Interviewer: A tyrosine near the start of the target's chain meets both helices of this 72-residue minibinder. The target is a winged helix-turn-helix transcriptional regulator from the PVC group.

Target sequence: MSVIQVYKCLCDEQRLRILNLLQEGPLCVCHLMEILEADQVKISKQLRYMKQLGMVESERCAQWMIYRLADGGNPLLVENLKCLQDCAGESLAFAADLRKRREVTARGRLDETLCKSVPEIRAEA

Starting binder: GLHPESADLLRMLLKLFDRMMEVLEKEGKMFFPNENVPDALKRTKKQMEDHLKELEKELEERDAAEAAAKNN

Designer: That tyrosine is target Y7. Every structure and binding effect here is computed, and none is measured.

Interviewer: Binder L55, on helix 2, has no steady target contact. Would L55->F make the binder better?

Designer: Probably not; it is predicted to be far worse. No reliable pose emerges, so contacts cannot explain why.

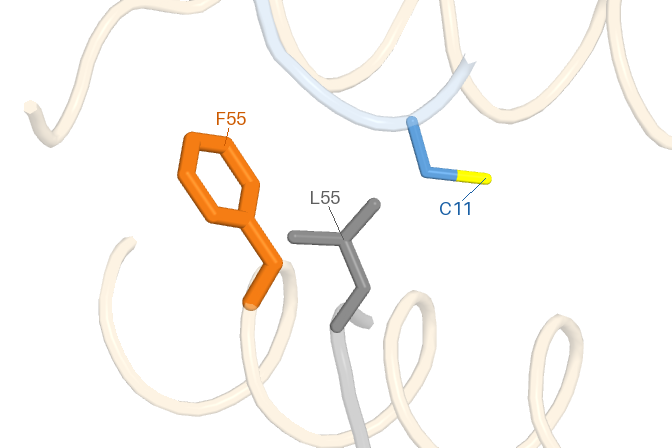
L55->F is overlaid on the starting pose near target C11, with the old side chain gray, the new one orange and target residues blue. Throughout, dashed lines are the polar contacts of just the one model drawn; the description keeps to bonds found in a majority of the models.

Interviewer: Binder L16 touches target N80 and C83, while binder R43 has no steady partner. True or false: L16->M/R43->K changes binding very little.

Designer: False; predicted binding deteriorates sharply, with no dependable pose. Flexible methionine may fit less snugly than leucine, but neither mutation is isolated.

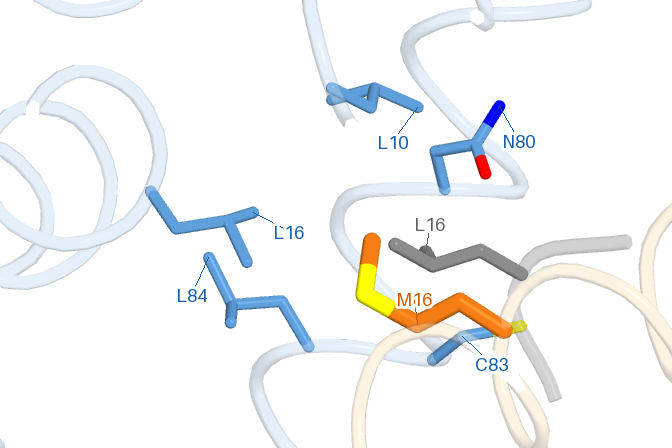
L16->M is shown with target N80, C83 and L84.

Interviewer: P4->I/L16->Q replaces that same leucine and a proline that grazes target E13. Is this a better binder than the start?

Designer: No, it is modelled as much poorer, and its placement is uncertain. A polar amide may suit the leucine's greasy surroundings badly, though losing proline could also matter.

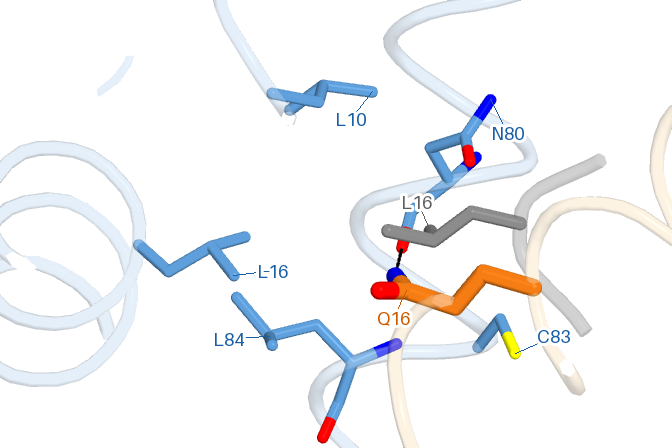
L16->Q is shown among target L10, L16, N80 and C83.

Interviewer: Binder V23 rests against target P75, L76 and E79, and binder H51 against target Y7, K8 and C11. Is V23->L/H51->D a gain or a loss?

Designer: A large predicted loss, without a trustworthy pose. Leucine might crowd its neighbours, or aspartate might bury a charge beside target Y7.

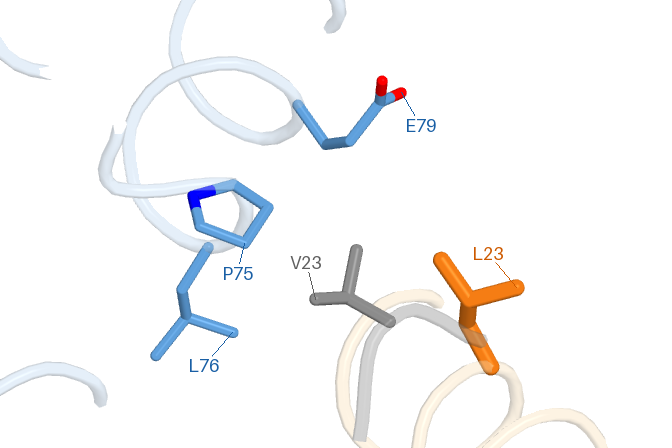
V23->L is overlaid on the starting pose beside target P75, L76 and E79.

Interviewer: Binder M12 touches target C87 and F94, while E35, in the binder's loop, makes no lasting contact. After M12->Y/E35->V, how well does it bind?

Designer: Far less well, the prediction says, and no clear pose forms. A rigid tyrosine may not fit where methionine bends, or valine may disturb the loop.

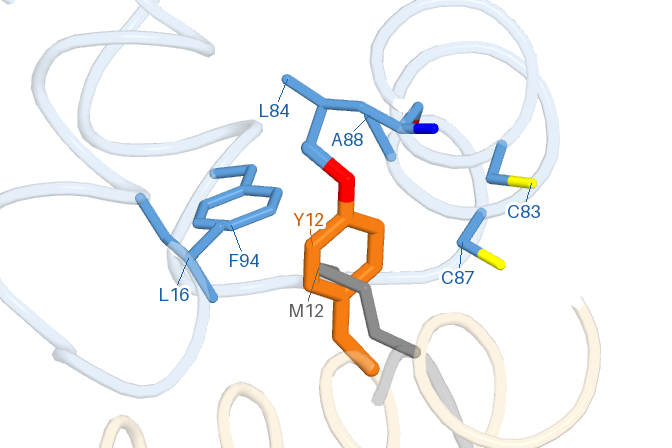
M12->Y is shown with target C83, L84, C87 and F94.

Interviewer: Binder M12 and L16 change again, along with F32, which touches target M1 and V3, and binder L52, which brushes target Y7. What happens to binding with M12->A/L16->F/F32->Y/L52->V?

Designer: It is expected to fall steeply. Alanine may leave a hollow, but with an unresolved pose and several mutations, none can be blamed alone.

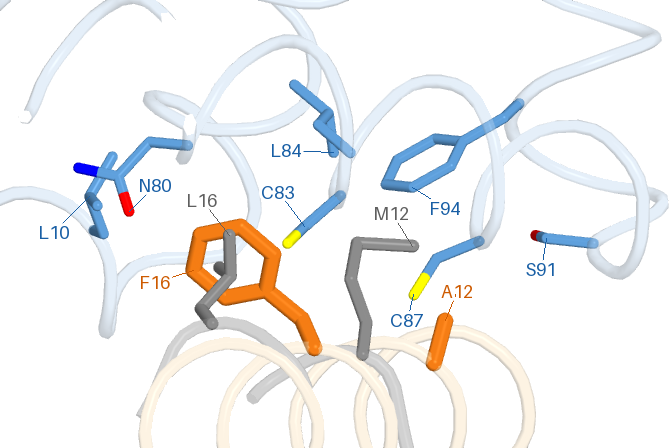
L16->F and M12->A are shown with target N80, C83, C87 and F94.

Interviewer: Binder R19 forms salt bridges with target E79 and D86. Binder F31 touches target V3, P75 and L76, binder M48 meets target Y7, and binder R62 grazes target E13. Would R19->H/F31->L/M48->E/R62->L help?

Designer: Probably not; computed binding is far worse, with no credible pose. Losing the salt bridges or putting a charge against target Y7 could each be costly.

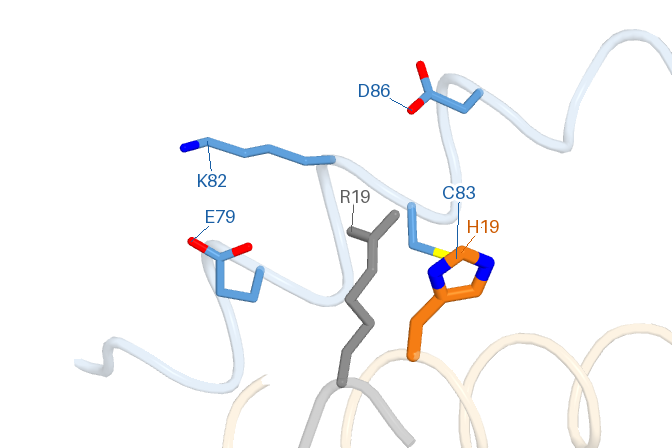
R19->H is shown with target E79, K82, C83 and D86.

Interviewer: True or false: M48->Q alone, replacing that methionine against target Y7, changes binding very little.

Designer: False; predicted binding drops greatly, and the pose becomes unreliable. Glutamine is similar in size, so its polarity is the likely problem.

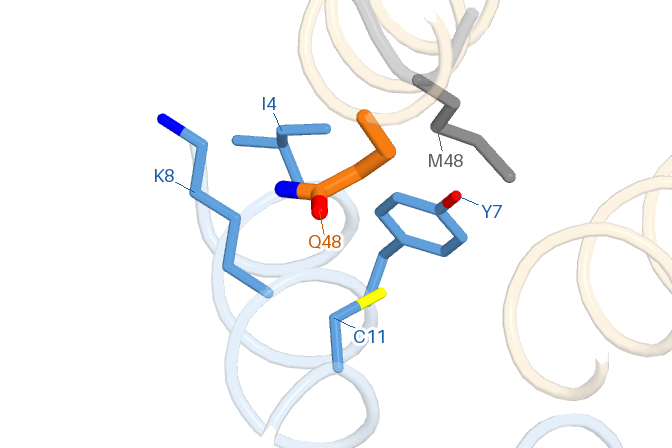
M48->Q is overlaid on the starting pose near target I4, Y7, K8 and C11.

Interviewer: Does M48->L, at the same contact with target Y7, give a better binder?

Designer: No, a poorer one in the prediction, though the drop is smaller. Leucine touches target I4 and Y7. Staying nonpolar seems to preserve the pose, while unbranched methionine may fit better. The start remains the current lead.

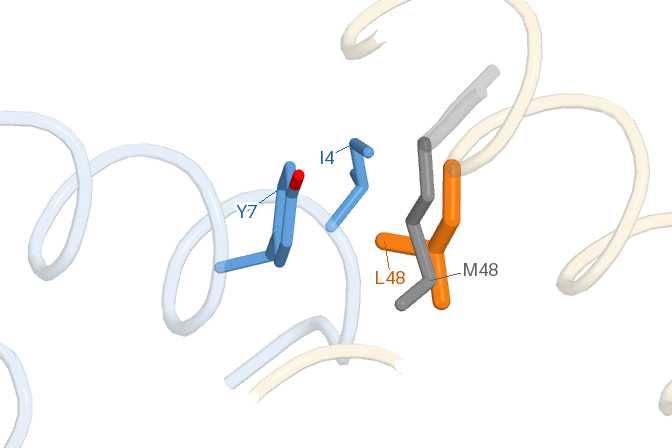
M48->L is shown against target I4 and Y7.

Interviewer: Neither binder L14 nor L55 steadily touches the target. Is L14->R/L55->F a gain or a loss?

Designer: A large predicted gain, and both mutations enter the current lead. Binder F55 meets target C11 and D12, and binder L13 gains a backbone hydrogen bond to target Y7. Since L55->F alone fares badly, the arginine evidently matters, yet it has no steady target partner. The contacts do not explain its role.

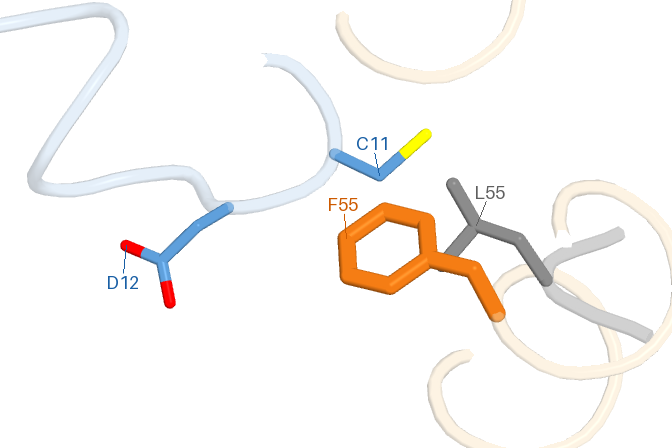
L55->F is shown beside target C11 and D12.

Interviewer: Binder L13 now touches target C11 and L16, and binder F17 lies against target Y7. After L13->K/F17->M, how well does it bind?

Designer: Much less well than the current lead, by prediction. Lysine adds hydrogen bonds to the backbone of target L10 and C11, and methionine still meets target Y7, but contacts with target I4 and D12 are lost elsewhere. Burying a charge or removing an aromatic ring may outweigh the new bonds.

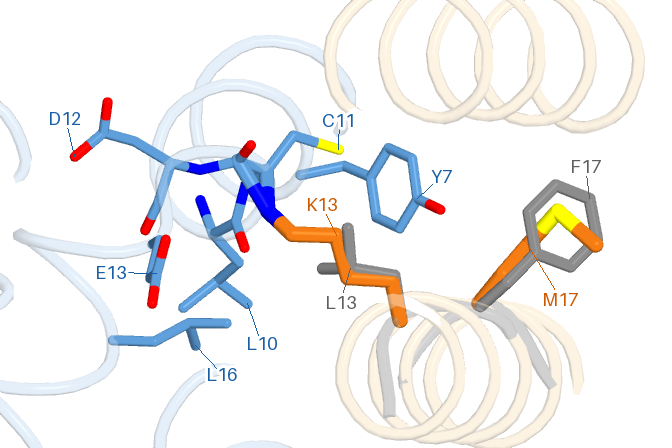
L13->K and F17->M are shown with target Y7, L10, C11 and L16.

Interviewer: Binder L16 still touches target N80 and C83, and binder H51 meets target K8 and C11. What happens with L16->R/H51->F?

Designer: Modelled binding goes far down. Arginine also reaches target L84, phenylalanine trades target C11 for Y7, and contacts elsewhere slip away. A charge among leucines is a plausible cause, though the histidine's loss may contribute.

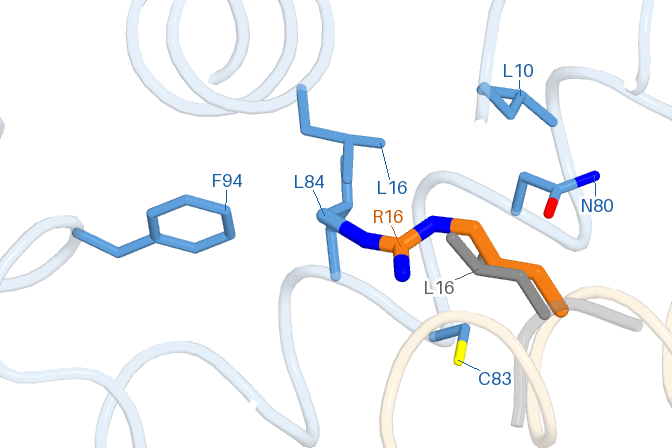
L16->R is shown among target L10, L16, N80, C83 and L84.

Interviewer: Would L16->F alone, at that spot by target N80 and C83, improve the binder?

Designer: Probably not; predicted binding looks about the same, so the current lead stays. The ring additionally reaches target L10, L16 and L84. There seems to be room, but extra contact need not bring a gain.

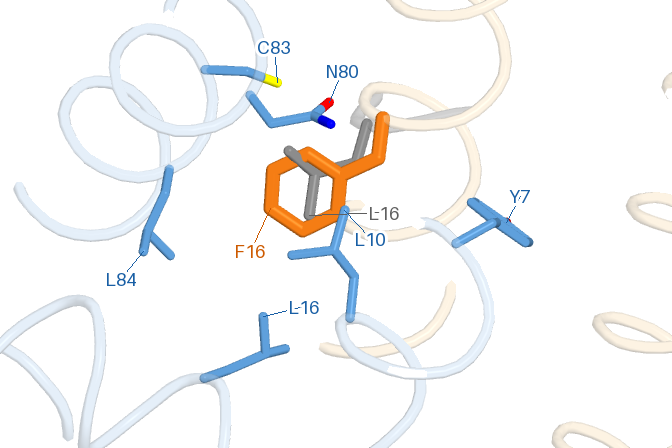
L16->F is shown among target L10, L16, N80, C83 and L84.

Interviewer: Binder M20 touches target V6, Y7, L76 and N80, and binder M30 touches target P75. They change together with the binder leucines facing target C11 and C83. True or false: L13->A/L16->F/M20->F/M30->K changes binding very little.

Designer: False; computed binding improves, and this becomes the current lead. Binder F20 keeps the methionine's partners and adds target V3 and L10, while binder F16 now reaches target Y7. Alanine retains only the backbone hydrogen bond, and lysine just skims target P75. The paired rings may fill this hydrophobic surface better, but no mutation earns the credit alone.

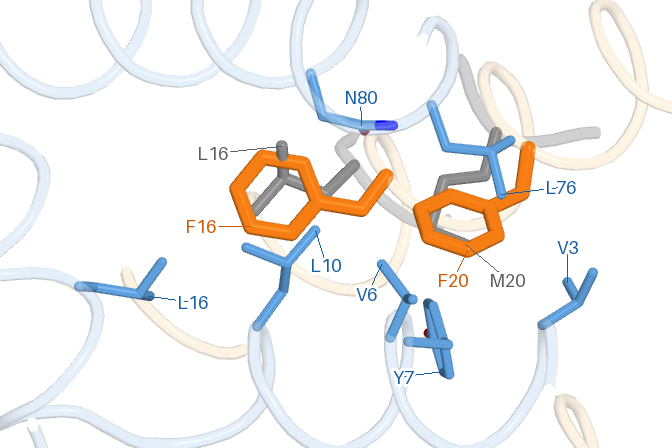
M20->F and L16->F are shown with target V3, V6, Y7, L10, L76 and N80.

Interviewer: A13->W/K30->V/H51->W/F55->V replaces that alanine and lysine, the histidine touching target Y7, K8 and C11, and the phenylalanine on target C11. Is it better than the current lead?

Designer: No, they are predicted to be on par, and nothing carries forward. Binder W13 meets target C11 and D12 and hydrogen-bonds to the backbone of target L10, while binder W51 keeps the histidine's partners. The valines make little or no contact, and binder F16 loses target Y7. Gains and losses may cancel.

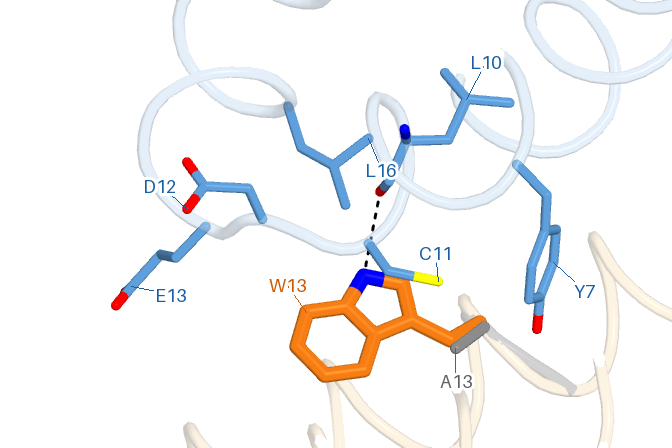
A13->W is shown with target Y7, L10, C11 and D12.

Interviewer: Binder D8 only brushes target S91. Is D8->F a gain or a loss?

Designer: A predicted gain, and it is kept. The ring lies against target C87, E90, S91 and F94, while binder M12 shifts from target F94 to C83 and L84. Covering this partly nonpolar patch probably helps, as may removing a negative charge near target E90.

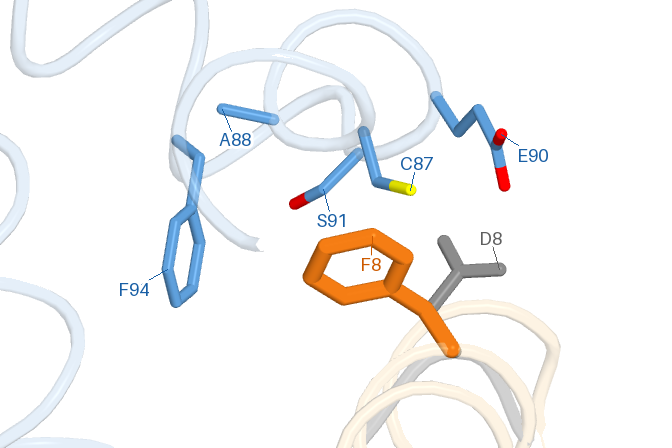
D8->F is shown with target C87, E90, S91 and F94.

Interviewer: Which design ranks best overall?

Designer: The one carrying D8->F/L13->A/L14->R/L16->F/M20->F/M30->K/L55->F, which is predicted to bind far better than the start.

Its sequence: GLHPESAFLLRMARKFFDRFMEVLEKEGKKFFPNENVPDALKRTKKQMEDHLKEFEKELEERDAAEAAAKNN

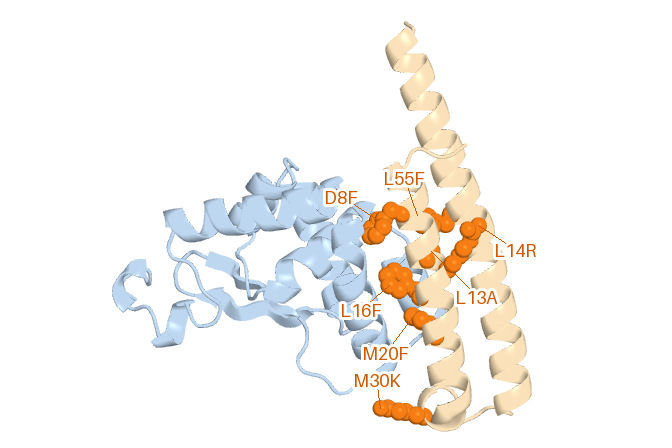
The whole final complex shows the target in pale blue and the binder in pale orange, with side chains that differ from the start as orange spheres.

Interviewer: What does this target want from a binder?

Designer: The predictions favor an aromatic face on binder helix 1: F16, F17 and F20 around target Y7, and binder F8 by target C87 and F94. Binder V23, L24 and F31 supply nonpolar cover around target V3 and L76. Binder position 13 can be small or bulky, depending on its companions, and keeps its backbone hydrogen bond either way.

On helix 2, they favor methionine at 48 over leucine and especially glutamine. Histidine serves at 51, with tryptophan tolerated in one combination, and F55 appears in a gain only alongside binder R14. At the edges, binder R11 and R62 form salt bridges with target E90 and E13, respectively.

The predictions argue against charges at binder positions 13, 16, 48 and 51, although each of those warnings comes from a variant with several mutations.